# Fitting an antibody to the helices of GemA

How can an antibody grip a surface that is both oily and positively charged? This site on GemA, from Desulfosarcina widdelii, mixes tyrosines and small helical residues with lysines and arginines. A binder must cover the nonpolar patches without burying charges that lack partners.

Target sequence: MTISKGKKALIHVAKSRLGLTDAEYLDILGTYGNGAQSSRDLNDRTFVAVLDHFKRLGFVPDTKFYRPAGSKTRLIAKISAICNELGLTEKYVNGMARNMFGIPTYRWLDAKQLHKLVAALSYHQKRKRAEAGR

Starting antibody Fv: VH: EVHLVESGGGLVQPGRSLRLSCAASGFNIQFSVMHWVRQAPGKGLEWVSDILPFPNIKGYADSVKGRFTVSRDNAKNSLYLQMNSLRGEDTAIYYCAKINFFAGSGIEAAMDVWGQGTTVTVSS VL: DIQMTQSPILLSASVGDRVTITCRASQSISSELNWYQQRTNGSPRLLIYAASNLASGVPSRFSGSGSGTDFTLTINSLQPDDEADYYCQQVDVDTPPTFGAGTRLEIK

In silico complex, binder last:
């Protein structure tokens, strides 16, 4: 019953952008998150309540940092886009999935595992782009 | 059972060379981002080098550029650090580390597996 | 390169205390900050990733907070096994990863 890592990250971005102290942040989580003590304690309903309060305080979600609750279709599309940029085959990505999770094809990964695979691929993509700009 | 074991440290004179090894088990190094991190006696942690599995990018700290070379051998599931033109300031414990990635909105990476370290002493 | 300024350098506290270690980045790193523990003669151990997430097997008395440039590691109800050196680390892939100089935590 925990929210996605993308939703947890948005809550954390909101804390930083609003300049909240830890005490202010925890008070907001407790008040609007039904007693939550961290973003990990939020469900989809309490996440919306907390985010709405951050918006009332002036937080404007940047699409760069906002990630809606993931569809496996969106995650697979993102993997395909990164693979096209990096020149990776589906066979190679399946090797990554086997190495990370013991699962023979990335298409069988659940949403949590797909997020981890996207994180790994995004790391390589960002590093390649950084090397190209030098 | 993910495991890393460094070896190849020792006492060497300045100007000499040494090759460190890091044997990996429980995962395939060919798909992993690997790092070398060192720690001089009584000092903090210092990043030395990394190697990405694709597109085979290598990085080095400014203090070691041109002297150190990182490499891997996928068949032996091992990482290496070739250290040339060693100096006294290279004296340290050398660790290899594996990056793990975490699900999230951004790139969330951390060195979650470390070896026990191998000691390099550069002294006349 | 991003410099990580860690304070205090040395911290002495008693079992049961709440202690706070801070880390400041020379420029914004969003939440891309990790905390490591290193006991005497031991290897570094991941405690906190992405500023506030507990690594597997880390006791709940450890917590992390912060974003941007200012980050905090908190240990509630200090235990004898917490005597160690603590390091923050930034992991922005655009720059070399860097560690803070470390905080030595001593138990009285």
């Amino acid at each position: 019953m925990t929210i996605s890592k993308g939703k947890k990250a948005l809550i954390h971005v909101a804390k930083s952008r609003l300049g909240l102290t830890d005490a202010e942040y925890l008070d907001i989580l407790g008040t609007y998150g039904n007693g939550a003590q961290s973003s990990r304690d939020l469900n989809d309903r309490t996440f919306v309540a907390v985010l709405d309060h951050f918006k009332r305080l002036g937080f404007v979600p940047d699409t760069k940092f906002y990630r809606p609750a993931g569809s496996k279709t969106r995650l697979i599309a993102k993997i395909s886009a990164i693979c096209n940029e990096l020149g990776l085959t589906e066979k190679y990505v399946n090797g990554m999935a086997r190495n990370m999770f013991g699962i023979p094809t990335y298409r069988w990964l659940d949403a949590k595992q797909l997020h981890k695979l996207v994180a790994a691929l995004s790391y390589h993509q960002k590093r390649k782009r950084a090397e190209a700009g030098r | 059972e993910v495991h890393l074991v460094e070896s190849g440290g020792g006492l060497v004179q300045p100007g000499r060379s040494l090759r460190l090894s890091c044997a990996a088990s429980g995962f395939n190094i060919q798909f992993s981002v690997m790092h070398w991190v060192r720690q001089a006696p009584g000092k903090g942690l210092e990043w030395v080098s990394d190697i990405l599995p694709f597109p085979n990018i290598k990085g080095y700290a400014d203090s070691v550029k041109g002297r150190f070379t990182v490499s891997r051998d996928n068949a032996k599931n091992s990482l290496y650090l070739q250290m040339n033109s060693l100096r006294g300031e290279d004296t340290a414990i050398y660790y290899c580390a594996k990056i793990n990635f975490f699900a999230g909105s951004g790139i969330e990476a951390a060195m979650d597996v470390w070896g026990q370290g191998t000691t390099v002493t550069v002294s006349s | 390169d991003i410099q990580m300024t860690q304070s205090p350098i040395l911290l002495s506290a008693s079992v049961g205390d709440r202690v706070t270690i801070t880390c400041r980045a020379s420029q914004s790193i969003s939440s891309e900050l990790n905390w490591y523990q290193q006991r005497t003669n031991g290897s570094p151990r991941l405690l906190i990733y992405a500023a506030s997430n507990l690594a597997s097997g880390v006791p709940s008395r450890f917590s992390g907070s912060g974003s941007g440039t200012d980050f905090t590691l908190t240990i509630n109800s200090l235990q004898p096994d917490d005597e160690a050196d603590y390091y923050c680390q930034q992991v922005d892939v655009d720059t070399p990863p860097t560690f803070g100089a470390g905080t030595r935590l001593e138990i009285k």

All structures and outcomes here are computed, inferred from a model's predictions rather than measured. HC and LC mark the antibody's heavy and light chains, each numbered sequentially; other residues are the target's. Each candidate is made from the incumbent, the best design so far, and compared with it.

## Across the heavy-chain loops

Q: What follows from HC F31N/D50E/G104D with LC L54D?

A: Predicted affinity is much lower, and no reliable pose emerges. In the incumbent, HC F31 in CDR-H1 covers Y92, G95, M96 and N99, while HC D50 in CDR-H2 pairs with R127. Asparagine offers less nonpolar surface and glutamate shifts the charge outward. Either could hurt, but four simultaneous replacements obscure the cause.

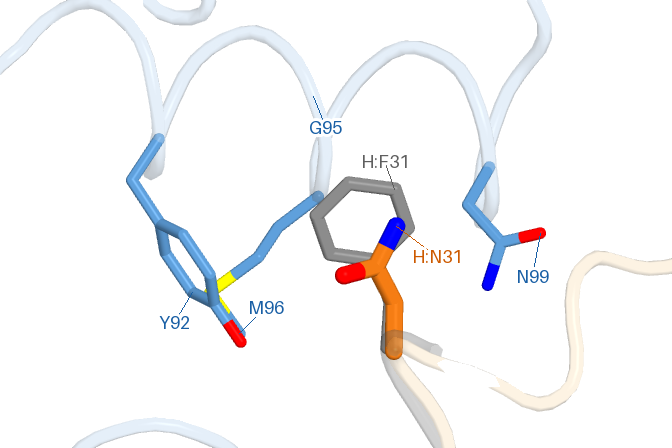
HC F31N, overlaid on the earlier pose near Y92, G95, M96 and N99, with the old side chain gray, the new orange and target residues blue. In every panel, a dashed line is a polar contact in that particular model; the description keeps to bonds found in a majority of the models.

Q: How does HC S32L/I107V compare?

A: It is far inferior by the score, with an uncertain placement. HC I107 in CDR-H3 lies against S122, Y123 and K126, and valine is a carbon shorter. Leucine meanwhile adds bulk where HC S32 only grazes N99. Lost packing and crowding are both plausible.

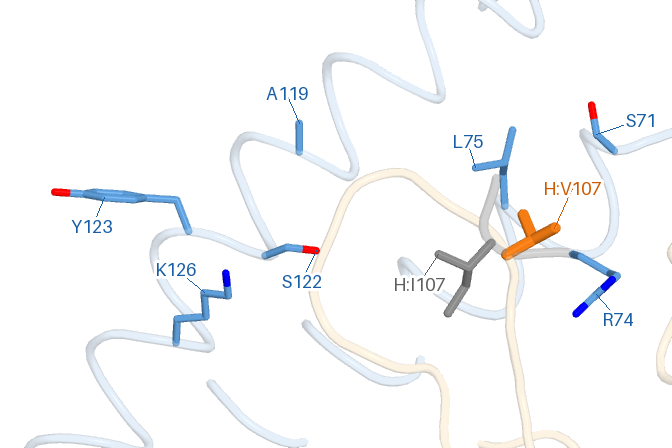
HC I107V beside S122, Y123 and K126.

## CDR-H3 and its surroundings

Q: What does HC F101W with LC S52D do?

A: Predicted affinity is essentially unchanged, so the incumbent stays. HC F101 in CDR-H3 rests on A119, A120 and Y123; tryptophan keeps both alanines and trades Y123 for H124. Their small side chains probably leave room for a broad ring. LC 52 has no lasting contact either way.

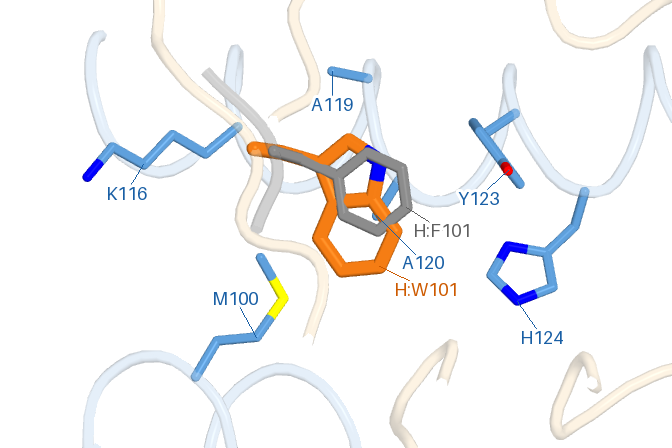
HC F101W near A119, A120, Y123 and H124.

Q: And HC F101M/S105R with LC S31Y/N53M?

A: Predicted affinity falls sharply, and the complex cannot be modelled confidently. Only HC F101 had steady target contacts. Flexible methionine may cover the alanines less well than a flat ring, though the other replacements could disturb the loops.

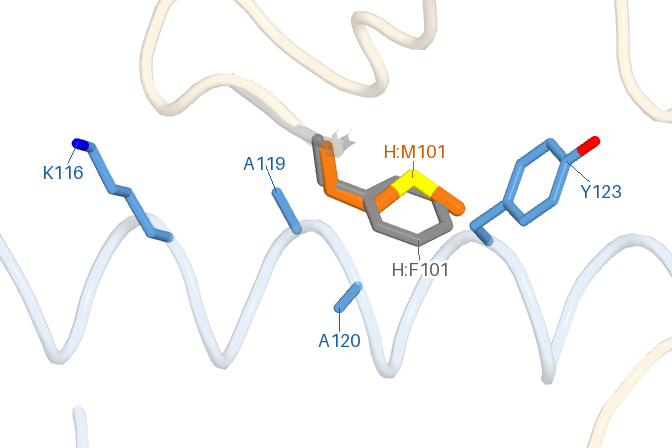
HC F101M beside A119, A120 and Y123.

Q: Where does HC F27I/I57K with LC S31T/Y49L land?

A: Far below the incumbent by the score, without a dependable pose. HC I57 in CDR-H2 lies along R127, K128 and E131, so lysine there might meet more repulsion than attraction. HC F27 and framework residue LC Y49 have little or no target contact, but their rings could support the loops.

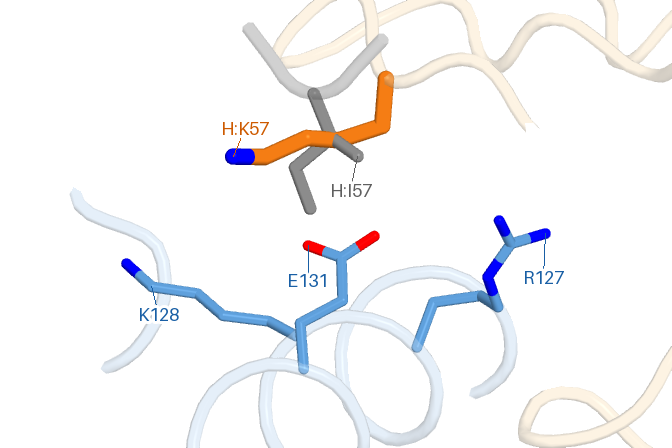
HC I57K near R127, K128 and E131.

Q: How does HC F101L with LC Y49Q fare?

A: Predicted affinity is lower, and the pose is unresolved. Leucine remains hydrophobic but lacks the flat face HC F101 presents to A119, A120 and Y123. The framework replacement could also contribute.

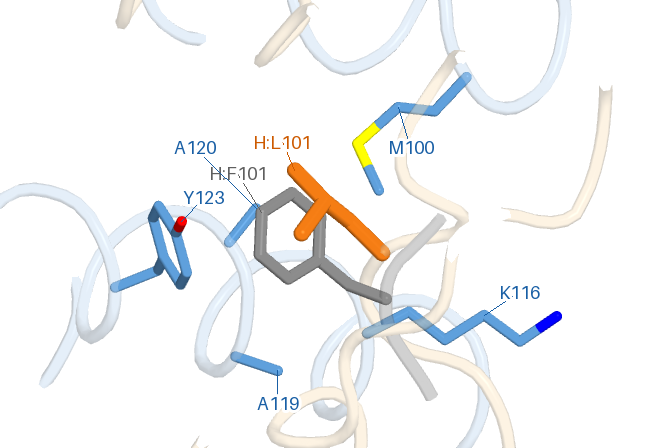
HC F101L overlaid on the earlier pose near A119, A120 and Y123.

Q: What about HC F101L/I107F?

A: This candidate is greatly inferior by the score and has no trustworthy pose. Both original residues touch Y123. A ring at HC 107 does not make up for the one removed from HC 101, suggesting that shape and placement matter beyond hydrophobicity.

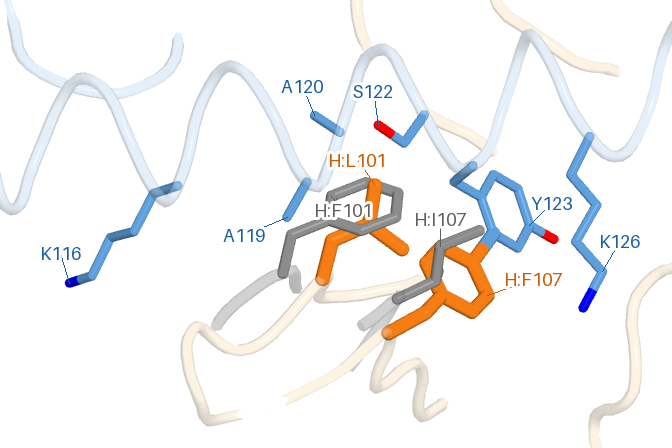
HC I107F/F101L around A119, A120, Y123 and K126.

## CDR-H2 and the basic residues

Q: What comes of HC F54H/P55E/A109N with LC D92N?

A: Predicted affinity is higher, and this becomes the incumbent. In CDR-H2, HC E55 forms a salt bridge with K128, which proline merely rested against. HC H54 touches L88 and H124, where phenylalanine covered L86, L88 and Y92. Contacts are also lost: HC 109 recedes from Y123, HC P53 from H124, and LC 92 gives up its salt bridge to K126. The new charge pair is a plausible gain, but no candidate isolates it.

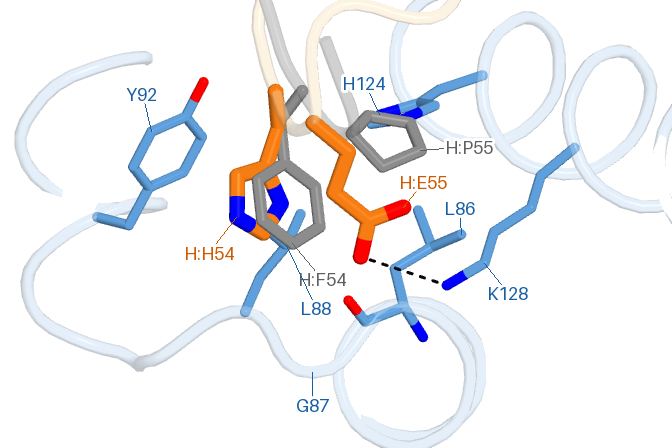
HC F54H/P55E among L88, Y92, H124 and K128.

Q: What is the effect of HC P53E/H54G?

A: Predicted affinity is far lower, despite new contacts. Where proline only brushed Y92, HC E53 meets M96 and hydrogen-bonds to H124. HC G54 bonds to Y92 through its backbone, and HC S32 bonds to N99. However, the histidine's packing disappears, and removing proline while adding glycine may loosen the loop.

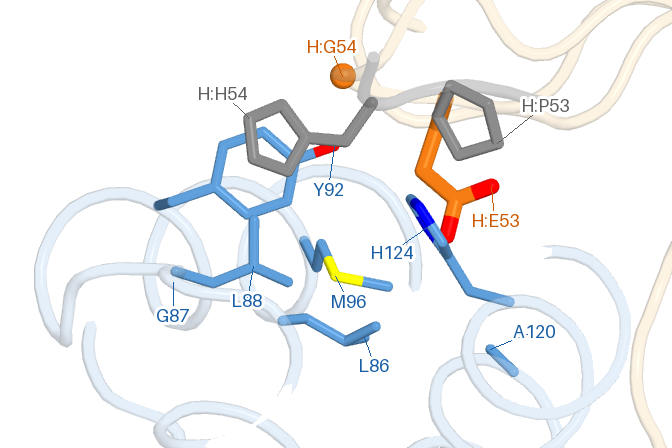
HC H54G/P53E near L88, Y92, M96 and H124.

Q: How does HC I57R/K58R/F101L/F102M rank?

A: It is much inferior by the score, with no settled pose. Arginine replaces HC I57 against K128, inviting repulsion, and the HC F101 ring is again removed. HC K58 and HC F102 had only glancing contacts. The effects cannot be separated.

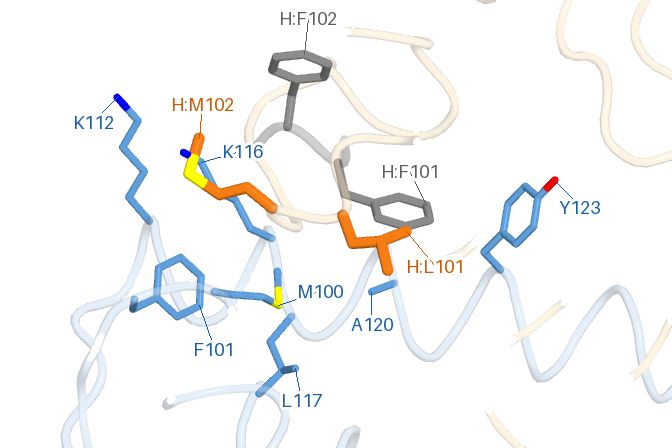
HC F101L/F102M overlaid on the earlier pose near K116, A120 and Y123.

## Where CDR-H3 meets CDR-L3

Q: What happens with HC N100D and LC T95V?

A: The candidate is superior by the score and takes over as incumbent. Neither position holds a steady target contact before or after, although HC N109 now packs against Y123. Added negative charge may suit this basic site, but the contacts do not explain the gain.

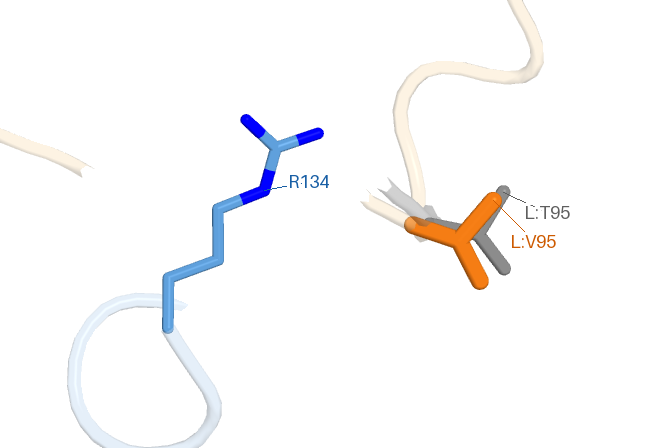
LC T95V with R134.

Q: And HC I99M with LC V91S?

A: Predicted affinity is higher, so both replacements carry forward. HC M99 reaches Y123, which isoleucine did not, while HC N109 loses that packing. The longer, unbranched chain may fit the ring better. LC 91 stays out of steady contact, yet an indirect contribution remains possible.

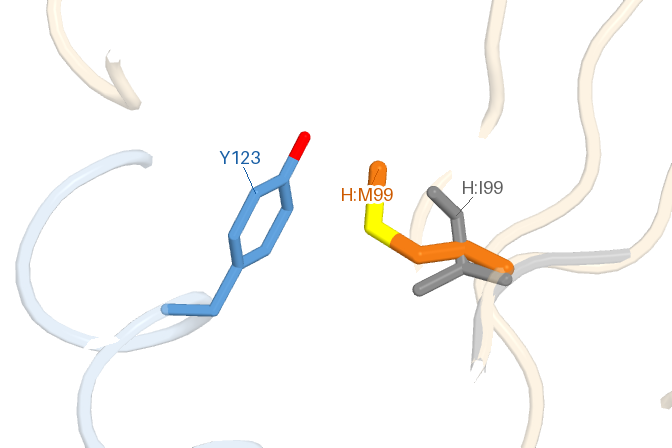
HC I99M beside Y123.

## Around CDR-H1 and neighboring loops

Q: What does HC S32P/D50Y yield?

A: A large drop in predicted affinity and no credible pose. The incumbent's HC D50 pairs with both R127 and R134, salt bridges that tyrosine cannot make. Proline could also distort CDR-H1 near N99.

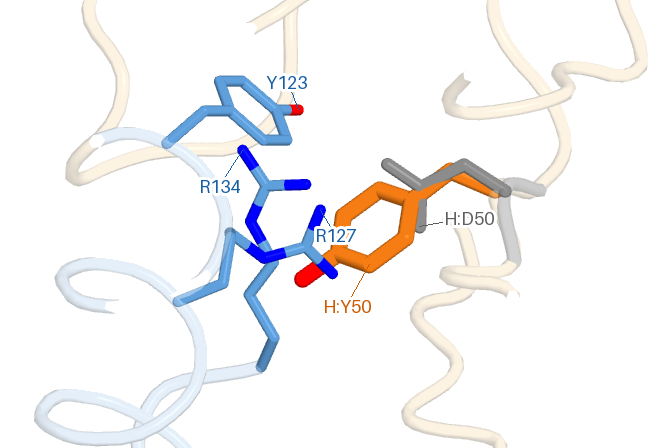
HC D50Y overlaid on the earlier pose near Y123, R127 and R134.

Q: How does HC F31V/F102M perform?

A: It is far inferior by the score. HC V31 keeps Y92, M96 and N99 but loses G95; HC 102 still only skims K116 and A119, and HC H54 gains H124. Glycine leaves a shallow hollow on a helix, which a ring probably fills better than valine, though the methionine may share responsibility.

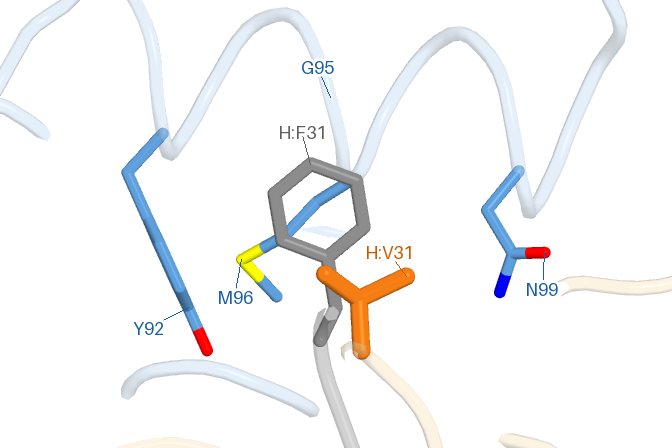
HC F31V against Y92, G95, M96 and N99.

Q: What changes with HC F31Y/A103E?

A: Predicted affinity is about level, and the incumbent remains. Tyrosine preserves the phenylalanine's contacts, including G95, consistent with a preference for a ring. HC E103 packs against K112 and H115, which alanine only grazed, but forms no salt bridge.

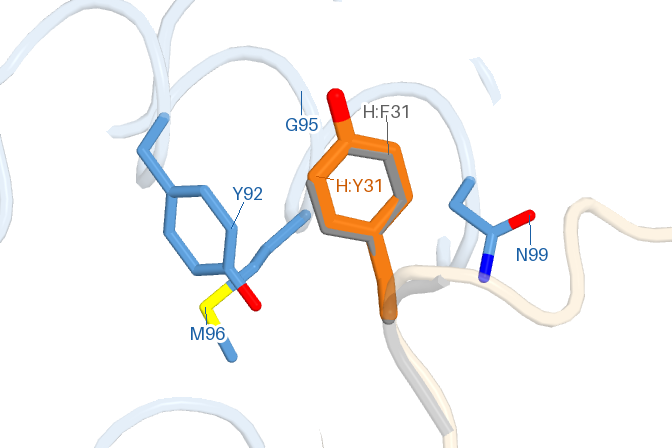
HC F31Y against Y92, G95, M96 and N99.

Q: Where does HC P53Q/F101L stand?

A: Its predicted affinity is much lower and its placement unreliable. HC P53 touches Y92 and H124 only lightly but may brace CDR-H2. Every candidate with HC F101L has ranked lower, although the replacement never appears alone.

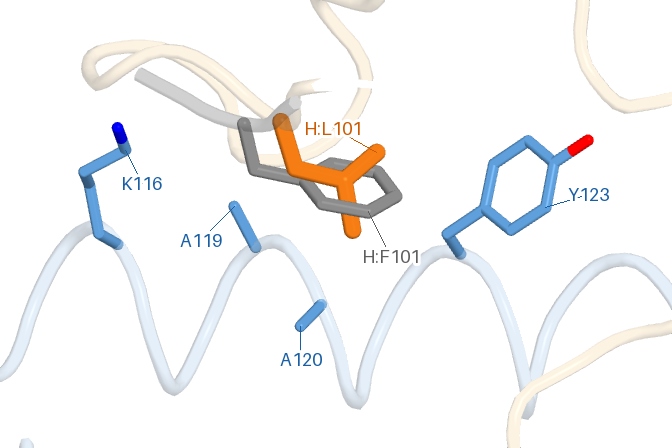
HC F101L near A119, A120 and Y123.

Q: What results from HC F31V/D50E/F102L with LC N92Y?

A: It is heavily inferior by the score, with no convincing pose. It removes the ring over G95 and lengthens the acid serving R127 and R134, either of which could spoil the fit. HC F102 and LC N92 had marginal contacts, so their part is unclear.

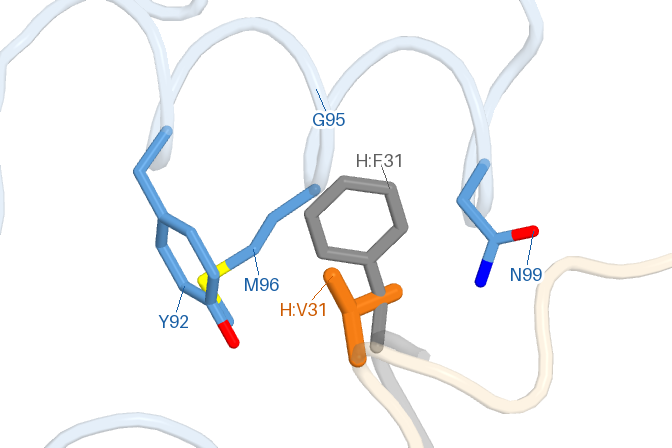
HC F31V overlaid on the earlier pose near Y92, G95, M96 and N99.

## What GemA asks of a binder

The best design carries HC F54H/P55E/I99M/N100D/A109N and LC V91S/D92N/T95V. Its predicted affinity is far higher than the starting design's, and its modelled interface is confident.

Final sequence: VH: EVHLVESGGGLVQPGRSLRLSCAASGFNIQFSVMHWVRQAPGKGLEWVSDILPHENIKGYADSVKGRFTVSRDNAKNSLYLQMNSLRGEDTAIYYCAKMDFFAGSGIENAMDVWGQGTTVTVSS VL: DIQMTQSPILLSASVGDRVTITCRASQSISSELNWYQQRTNGSPRLLIYAASNLASGVPSRFSGSGSGTDFTLTINSLQPDDEADYYCQQSNVDVPPTFGAGTRLEIK

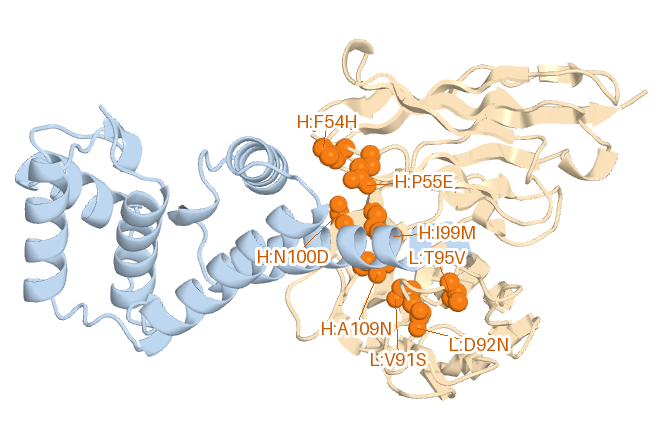
The final complex, with GemA pale blue, the antibody pale orange and side chains that differ from the start as orange spheres.

The predictions favor aromatic rings on two shallow helical patches: phenylalanine or tyrosine at HC 31 over G95 and M96, and phenylalanine or tryptophan at HC 101 over A119 and A120. Nonpolar side chains surround Y123, from HC V33, HC L52, HC M99, HC I107 and LC V93, while HC H54 covers L88 and Y92.

They also favor well-placed acids: HC D50 for R127 and R134, HC E55 for K128, and LC D94 for K126. Backbone hydrogen bonds link HC N28 to N99, and LC V93 and LC V95 to R134.

The predictions argue against nonaromatic residues at HC 31 or HC 101, positive charge at HC 57, and replacing HC D50, HC P53 or HC I107. Because every candidate combines replacements, these preferences are inferences from recurring patterns.